Substitutions in an antibody Fv against a putative pterin-4-alpha-carbinolamine dehydratase

The target is a putative bacterial pterin-4-alpha-carbinolamine dehydratase.

Target sequence: MKLEEQTCSTNIGATPLSGRQVDGLLAQVTGWFLSGREIRREFRLKDFRQAMELVNAVASLADEQGHHPDVHISYNRVTLVLTTHAIEGLSMNDFILAARINLLPNIVMTGKAA

Starting Fv, numbered sequentially along each chain: VH: QVQLQQSGAELVKPGASVKLSCKASGYNFNLGSMYWVKQRPGQGLEWIGEIFPLFDDTNFNEKFKSKATLTVDKSSSTAYMQLSSLTSEDSAVYYCTRDGGAEYWGQGTLVTVSA VL: DIQMTQSPASLSVSVGETVTITCRASENIKNYLAWYQQKQGKSPQLLVYAAKNLLDGVPSRFSGSGSGTQYSLKINSLQSEDFGSYYCQHSHRFADTFGGGTKLEIK

This is the structural model for those sequences.
């Protein structure tokens, strides 16, 4: 079974994932990196329009999944930050959404820049 | 609400095998890693190993790698631990618990190995 | 494997006293440290996760602290229901070893 095929859920437990499990799940989400209690991915797009198109695609996916990243936009750069605030750490939802984001057409055909 | 319901006590003979079960409810079983803990009478807690149902990945404490086999039945949301070649050292309470800061524990299964 | 050294092994204290239990890890475990309470004949119960975060429903007299290789559980103004055994456990990387435990007994 693949991580990107799973659906975000409200039943994530009261505590964050173990460090061991985070390390294993990071291997499943190429381009995302651990920063404290968050995972992040940075994108450099051609221009502001493409940055906003990525953000809007992410927003639609996040609304569908019921789990949302923090989004930072600086002109043609987008940083997506995933964490589960209620447990002050990472949950399976963070990794499911990261895996689904990695499959967005806006990302698959651009290569990587960050 | 999350529950982990373990199988009942086992009285078994040396050299035999036993298969313990842990039925999960209240969460998506495939997304929670399950691990097992041993506690001998009057002793501390020992981590045995884990299984992550999504990938069928297992990891073991080296001490238990040849002793324990971990499996899951995703359709029944049940994790299993088989203990082989039982000796008196395997007499203990065995707990299942969900990964993620182990807030949910099964009630424990007592295994008694007696000639 | 990461070795977890927990101390003391036992304590005999009175209600109302303050208790500190320590765990030392053989390497940096990056705050992936949990504390459990276990009553006689019961499953362990989580008190603290990620070194410092109290699980909802745990009394505020419990607190976790530390970083790197050294961690502590503090119980202020001990209550009669706090007697039992306490364990630390890391979850930084495989295998998720426990400390040896601390038995907290009434004086």
């Amino acid at each position: 079974m693949k991580l990107e095929e799973q659906t975000c859920s409200t039943n994530i437990g009261a505590t964050p994932l173990s460090g061991r499990q985070v390390d294993g799940l990071l291997a499943q989400v190429t381009g995302w990196f651990l920063s404290g209690r968050e995972i992040r991915r940075e994108f450099r797009l051609k221009d502001f329009r493409q940055a906003m198109e990525l953000v809007n695609a992410v927003a639609s996916l996040a609304d569908e999944q019921g789990h949302h990243p923090d989004v930072h936009i600086s002109y043609n750069r987008v940083t997506l930050v995933l964490t589960t605030h209620a447990i002050e750490g990472l949950s399976m939802n963070d990794f499911i959404l990261a895996a689904r984001i990695n499959l967005l057409p806006n990302i698959v055909m651009t290569g990587k820049a960050a | 609400q999350v529950q982990l319901q373990q199988s009942g006590a086992e009285l078994v003979k040396p050299g035999a095998s036993v298969k313990l079960s842990c039925k999960a409810s209240g969460y998506n079983f495939n997304l929670g890693s399950m691990y097992w803990v041993k506690q001998r009478p009057g002793q501390g807690l020992e981590w045995i190993g884990e299984i992550f149902p999504l990938f069928d990945d297992t990891n073991f404490n080296e001490k238990f790698k040849s002793k324990a086999t971990l499996t899951v039945d995703k359709s029944s949301s049940t994790a299993y631990m088989q203990l082989s070649s039982l000796t008196s050292e395997d007499s203990a309470v065995y707990y299942c618990t969900r990964d993620g800061g182990a807030e949910y524990w099964g009630q424990g299964t007592l295994v008694t190995v007696s000639a | 494997d990461i070795q977890m050294t927990q101390s003391p092994a036992s304590l005999s204290v009175s209600v109302g006293e303050t208790v500190t239990i320590t765990c030392r890890a053989s390497e940096n475990i990056k705050n992936y440290l949990a504390w459990y309470q276990q009553k006689q004949g019961k499953s362990p119960q989580l008190l603290v996760y990620a070194a410092k975060n109290l699980l909802d429903g745990v009394p505020s007299r419990f607190s976790g602290s530390g970083s790197g290789t050294q961690y502590s559980l503090k119980i202020n103004s001990l209550q009669s229901e706090d007697f039992g055994s306490y364990y630390c456990q890391h979850s930084h990387r495989f295998a998720d070893t426990f400390g040896g435990g601390t038995k907290l007994e009434i004086k």

All structures and binding outcomes here are computed predictions, with no laboratory measurement behind them.

Round 1. The substitution VH G101R, in CDR-H3, ranks far worse than the starting design, which remains the current lead. The glycine only grazes target T15 and P16, and with arginine in its place the Fv cannot be placed reliably on the target. A long, charged side chain may not fit here, or the loop may need the backbone freedom of glycine.

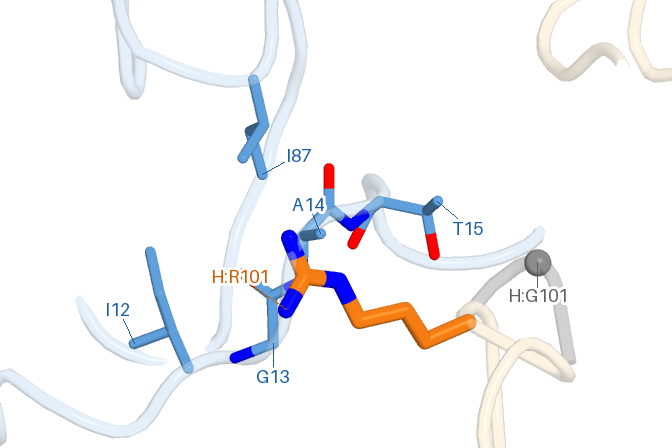
VH G101R laid onto the earlier pose near target I12 to T15 and I87, with the old side chain gray, the new one orange and target residues blue. Throughout, dashed lines are the polar contacts of just the one model drawn; some don't hold up in repeat predictions, and the text doesn't count them.

Round 2. With VH N30M in CDR-H1 and VH G101Q in CDR-H3, predicted binding is far weaker, and both are dropped. In the current lead, VH N30 rests against target M1 and VH G101 skims target T15 and P16, but the variant has no dependable binding mode. Glutamine is neutral, so if VH 101 is again responsible, charge alone is not the problem.

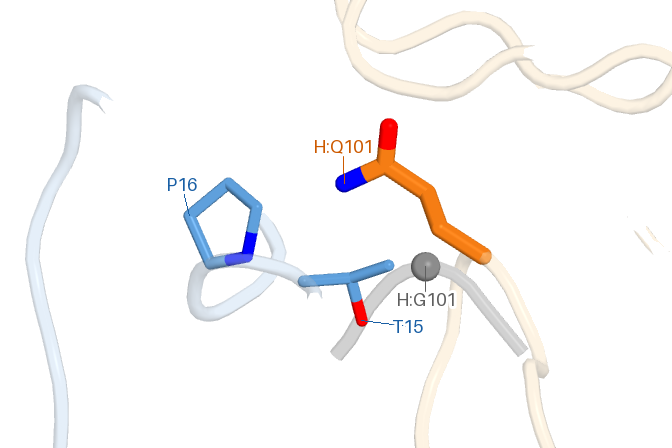
VH G101Q beside target T15 and P16.

Round 3. VL Y49L, in the framework, also ranks far worse and is set aside. The tyrosine lies against target T15 and P16, whereas the leucine variant yields no trustworthy model of the complex. Aromatic rings often stack well on proline, and a branched aliphatic side chain probably cannot supply the same flat surface.

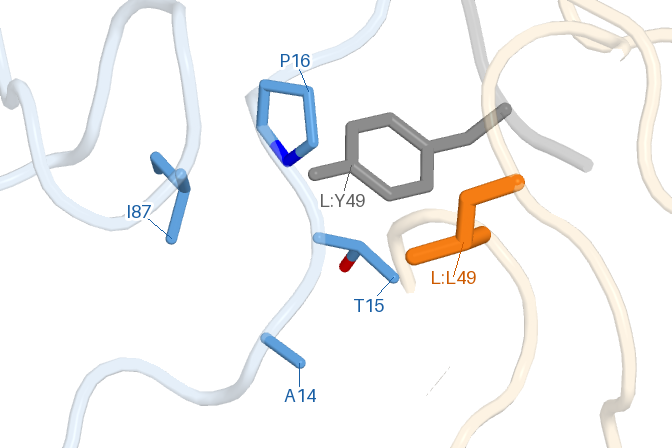
VL Y49L with target A14, T15, P16 and I87.

Round 4. VH N30I together with VL Y49F gives stronger predicted binding, and this variant becomes the current lead. VH I30 still meets target M1, now offering a nonpolar partner to the methionine, and VL F49 keeps a ring against target T15 and P16. Hydrogen bonds also appear from VH D99 to the backbone of target S18 and from the VH A102 backbone to target T15. Neither substitution can be credited separately.

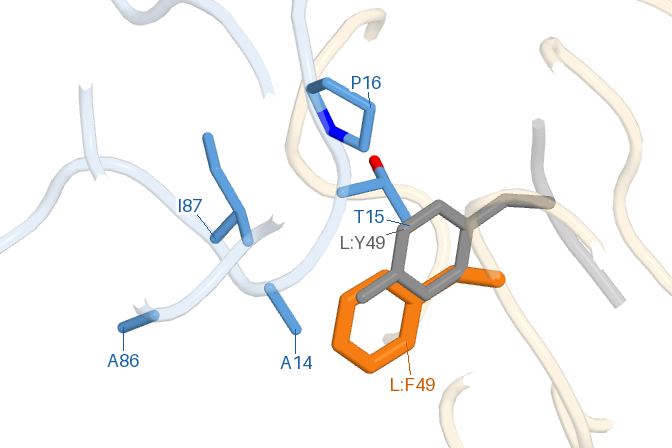
VL Y49F with target A14 to P16, A86 and I87.

Round 5. The pair VH E50W, in CDR-H2, and VH D99S, in CDR-H3, ranks worse and is not kept. Tryptophan replaces a salt bridge to target R20 with simple packing. Serine hydrogen-bonds to target Q21 but gives up the aspartate's bonds to target S18. Target R20 gains a bond from VH N59 and loses its backbone bond to VL H92, while packing is lost at target A14 and G19. Removing acidic groups near an arginine is a plausible cost.

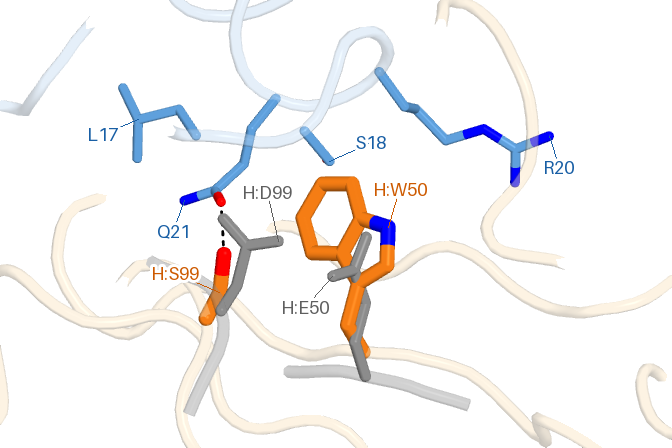
VH D99S and VH E50W with target L17, S18, R20 and Q21.

Round 6. Predicted binding is stronger with VL S91N, in CDR-L3, which is carried forward. Like serine, the asparagine sits against target S18 and makes a backbone-to-backbone hydrogen bond with target G19. The gains lie elsewhere, as VH W47 now touches target R20 and the VL F94 backbone hydrogen-bonds to it. The slightly larger polar side chain may act indirectly, by adjusting how the Fv seats around that arginine.

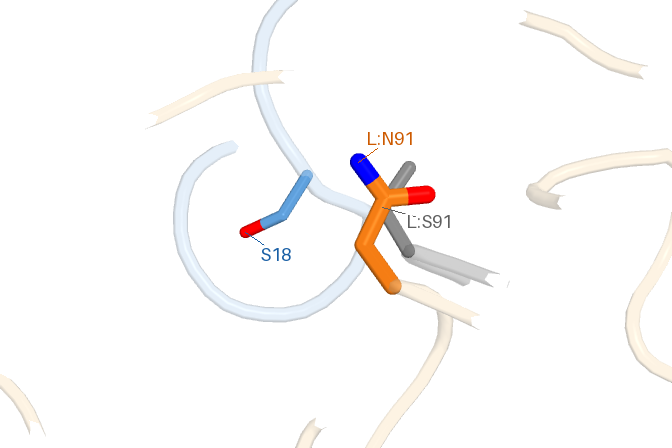
VL S91N next to target S18.

Round 7. VH L54F, in CDR-H2, leaves the ranking essentially unchanged, so the current lead keeps leucine. Phenylalanine retains the contacts with target M1, L3 and Q6 and also reaches target K2. Elsewhere, packing is gained at target T15, I87 and E88, while VH L31, W47 and K74 lose touch with target I96, R20 and M1, respectively. The position seems to accept either hydrophobic side chain, with no net benefit from the larger.

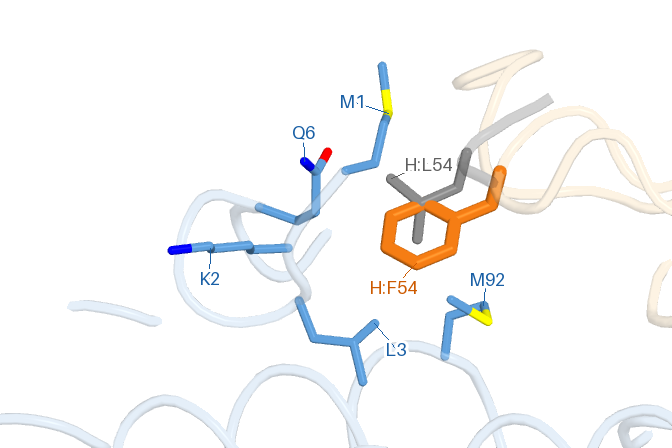
VH L54F with target M1, K2, L3, Q6 and M92.

Round 8. Combining VH Y27N in CDR-H1 with VL F94L in CDR-L3 makes predicted binding weaker, and neither is retained. VH 27 brushes target N11 both before and after, and VL 94 keeps its backbone hydrogen bond to target R20. The contacts do not explain the result, although either ring could help to support its own loop.

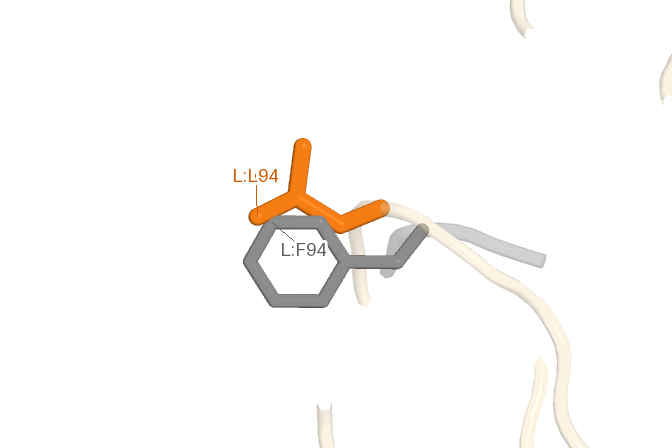
VL F94L, with no target residue near enough to be drawn.

Round 9. VH G100E, in CDR-H3, ranks worse, and the glycine stays. Where glycine lightly touches target T15 and P16, glutamate presses against target I12, L17 and S91 and hydrogen-bonds to the backbone of target M92, while its own backbone bonds to that of target G13. Added contacts need not make a better design. The price of partly burying a charge, or of reshaping a glycine-rich loop, may outweigh them.

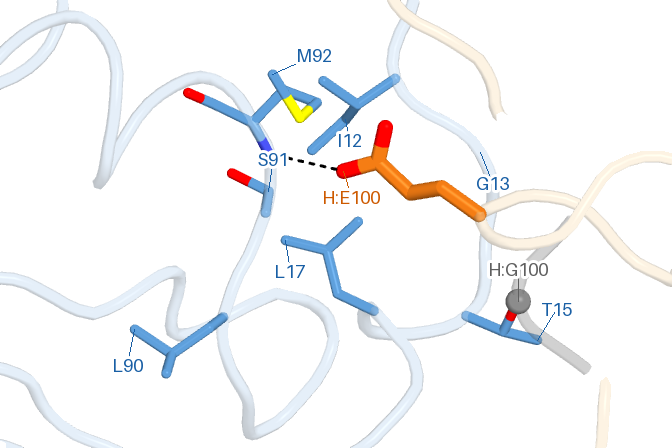
VH G100E among target I12, G13, T15, L17 and L90 to M92.

Round 10. VH D99N with VH G101R ranks far worse and is discarded. In the current lead, VH D99 hydrogen-bonds to target Q21 and the VH G101 backbone to target T15, but neither replacement holds a stable contact. VH E103 also lets go of target A14, and VH W47 of target R20, despite new packing at target N11 and I87. Given round 1, the arginine could account for much of this, though the lost acid may contribute.

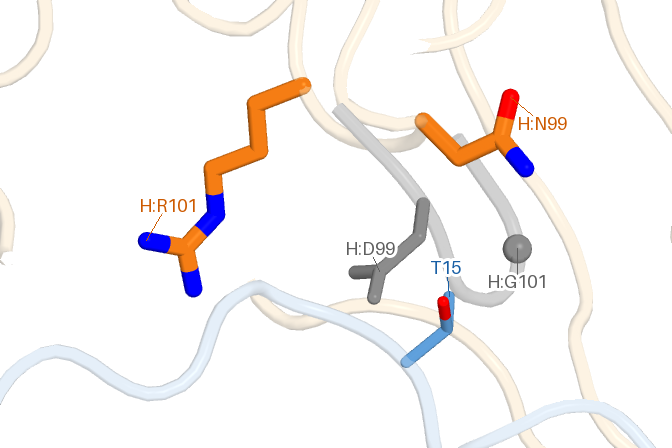
VH D99N and VH G101R near target T15, with the old binder laid onto the new pose.

Round 11. Predicted binding is far weaker after VH E103I in CDR-H3 and VL Y32N in CDR-L1, so the current lead stands. Isoleucine still touches target A14 but cannot hydrogen-bond to its backbone as glutamate does, and it misses target G13. The VL tyrosine covers target S18, G19 and R37, whereas the small asparagine scarcely reaches R37. VH L31 also parts from target I96. Either substitution could be costly.

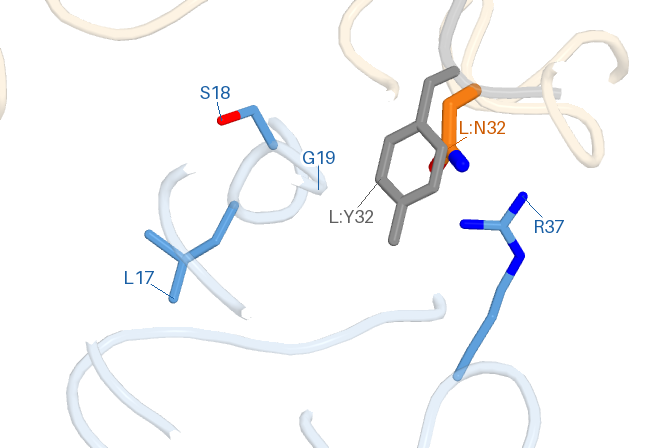
VL Y32N with target L17, S18, G19 and R37.

Round 12. A variant carrying VH G26S, in CDR-H1, and VH G101L ranks far worse and goes no further. Serine preserves the backbone hydrogen bond to target N11. Leucine leans on target G13, but the glycine's backbone bond to target T15 disappears. Suspicion falls on VH 101, since charged, polar and now hydrophobic replacements there all accompany large losses.

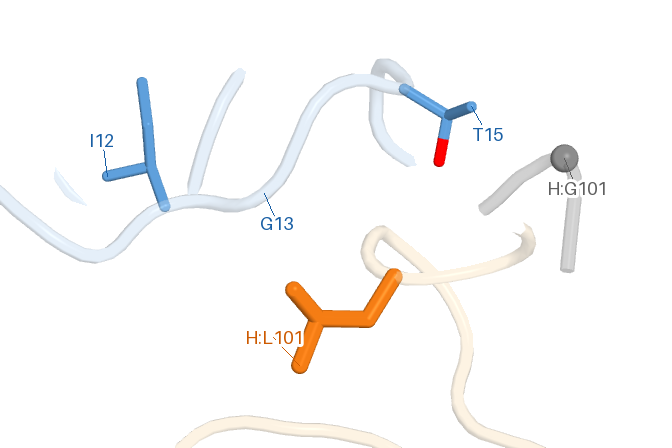
VH G101L near target I12, G13 and T15, with the old binder laid onto the new pose.

Round 13. VH Y35F, in CDR-H1, plus VH G100N gives weaker predicted binding, and both are left behind. Without its hydroxyl, VH 35 loses its faint contact with target S18 and R20. VH N100 gains a hydrogen bond to target Q21 and a backbone bond to target T15. As in round 9, new contacts at VH 100 come with a poorer result, which suggests that the loop prefers glycine, although the missing hydroxyl may also matter.

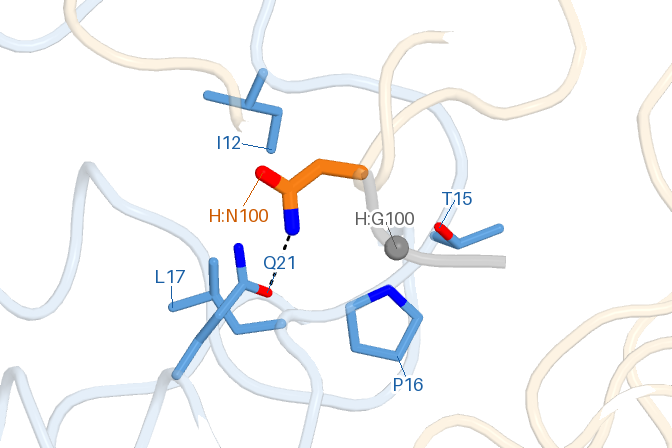
VH G100N with target I12, T15, P16, L17 and Q21.

Round 14. VL F49Y with VL D96T, in CDR-L3, ranks better and becomes the current lead. The restored tyrosine lies on target T15 and P16 just as phenylalanine does. Threonine exchanges a salt bridge with target R20 for a hydrogen bond. With VH E50 available to pair with that arginine, a neutral partner may suffice and be cheaper to bury, but the round does not separate the two substitutions.

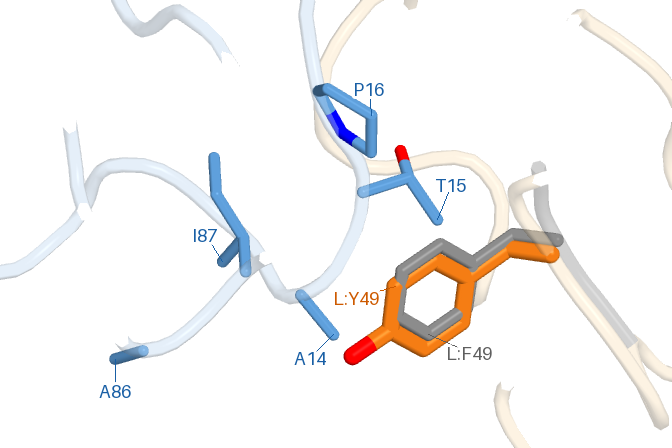
VL F49Y with target A14 to P16, A86 and I87.

Round 15. Predicted binding is weaker with VH E103D, so glutamate is retained. Glutamate lies along target G13 and A14 and hydrogen-bonds to the A14 backbone, while aspartate makes no lasting contact. The bonds from VH D99 to the backbone of target S18 and from the VH A102 backbone to target T15 also go. Because the charge is unchanged and the side chain is one methylene shorter, reach appears to be what matters.

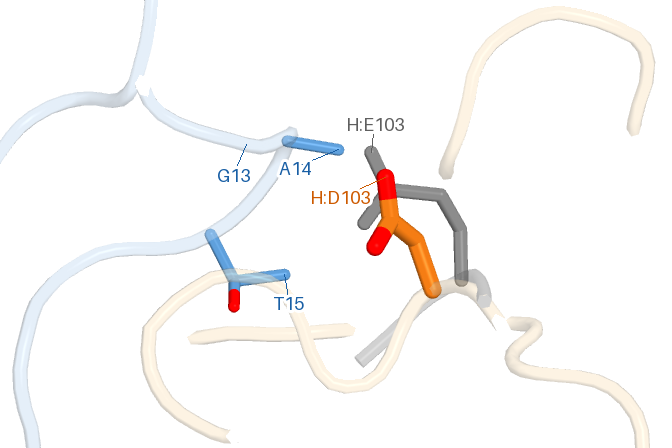
VH E103D beside target G13, A14 and T15.

Round 16. VH N59E, in CDR-H2, combined with VL Y49W ranks far worse, leaving the current lead in place. Despite its complementary charge, glutamate hardly meets target R20, against which the asparagine rests. Tryptophan keeps target T15 and P16 and extends to target I87 and E88. Meanwhile VH L54 gains target L3 and VH F52 loses target Q21. The larger ring may shift the Fv unfavorably, though the glutamate could equally be responsible.

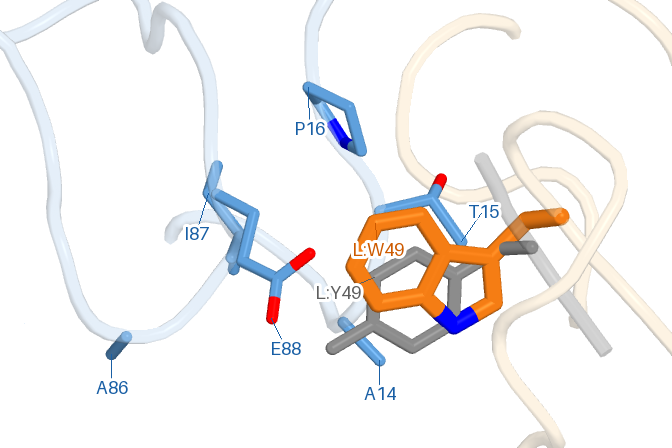
VL Y49W with target A14 to P16 and A86 to E88.

Round 17. With VH G26R and VH Y27S, neighbors in CDR-H1, predicted binding is far weaker, and neither is adopted. VH 26 loses its backbone hydrogen bond to target N11, and VH 27 remains only marginally in contact. Farther away, VH D99 loses its bonds to target S18 and VH F52 leaves target Q21. A new salt bridge from VL K52 to target E88 and packing of VH F55 on target L25 do not compensate. Such scattered changes suggest that altering this loop disturbs the fit more widely.

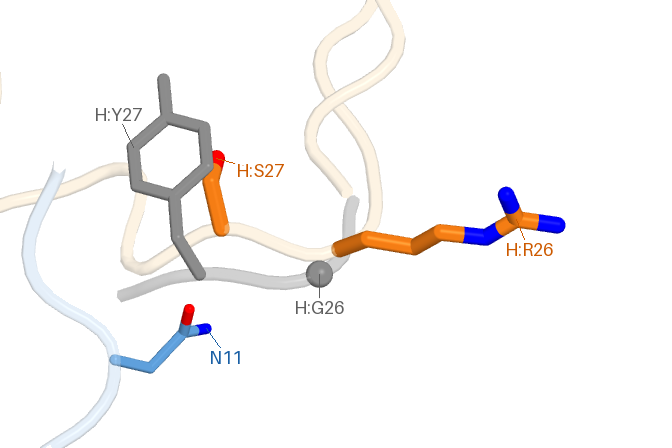
VH G26R and VH Y27S near target N11.

The best design overall comes from round 14. It ranks far better than the start, and its interface is predicted with confidence. It carries VH N30I, VL S91N and VL D96T, with VL 49 back at its original tyrosine.

Final Fv: VH: QVQLQQSGAELVKPGASVKLSCKASGYNFILGSMYWVKQRPGQGLEWIGEIFPLFDDTNFNEKFKSKATLTVDKSSSTAYMQLSSLTSEDSAVYYCTRDGGAEYWGQGTLVTVSA VL: DIQMTQSPASLSVSVGETVTITCRASENIKNYLAWYQQKQGKSPQLLVYAAKNLLDGVPSRFSGSGSGTQYSLKINSLQSEDFGSYYCQHNHRFATTFGGGTKLEIK

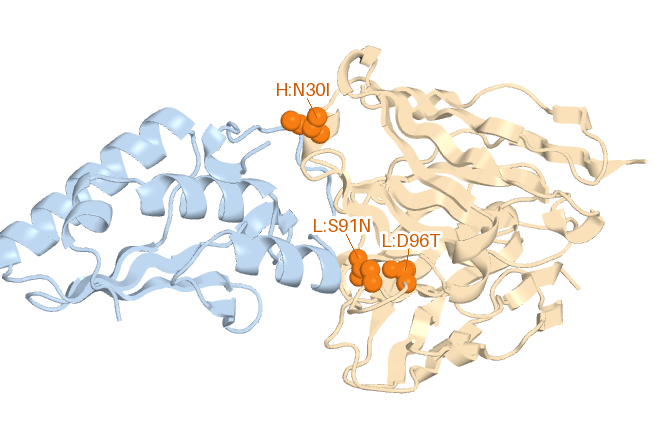
The whole final complex, with the target pale blue, the binder pale orange and the side chains that differ from the start as orange spheres.

The predictions favor a binder that follows the target from N11 to Q21 and surrounds target R20. In the best design, that arginine receives a salt bridge from VH E50, hydrogen bonds from VH Y35, VL T96 and the CDR-L3 backbone, and packing from VH W47 and N59. Beside it, target S18 and G19 are held between VH D99, the ring of VL Y32 and VL N91. The asparagine at VL 91 is the only improvement isolated by a single substitution.

Along target G13 to P16, the favored residues are glycines at VH 100 and 101, a full-length glutamate at VH 103, and tyrosine or phenylalanine at VL 49. Hydrophobic side chains at VH 30, 31, 52 and 54 cover the patch formed by target M1, Q6, M92 and I96, with leucine and phenylalanine about equal at VH 54.

The predictions argue against adding side chains at the CDR-H3 glycines, shortening VH E103 or removing the ring at VL 49. On the less certain evidence of paired substitutions, they also discourage tryptophan at VL 49, loss of the acids at VH 50 and 99, and small polar replacements for VH Y27 and VL Y32. At this site they favor modest changes that preserve the backbone hydrogen bonds over bulkier side chains that merely touch more of the target.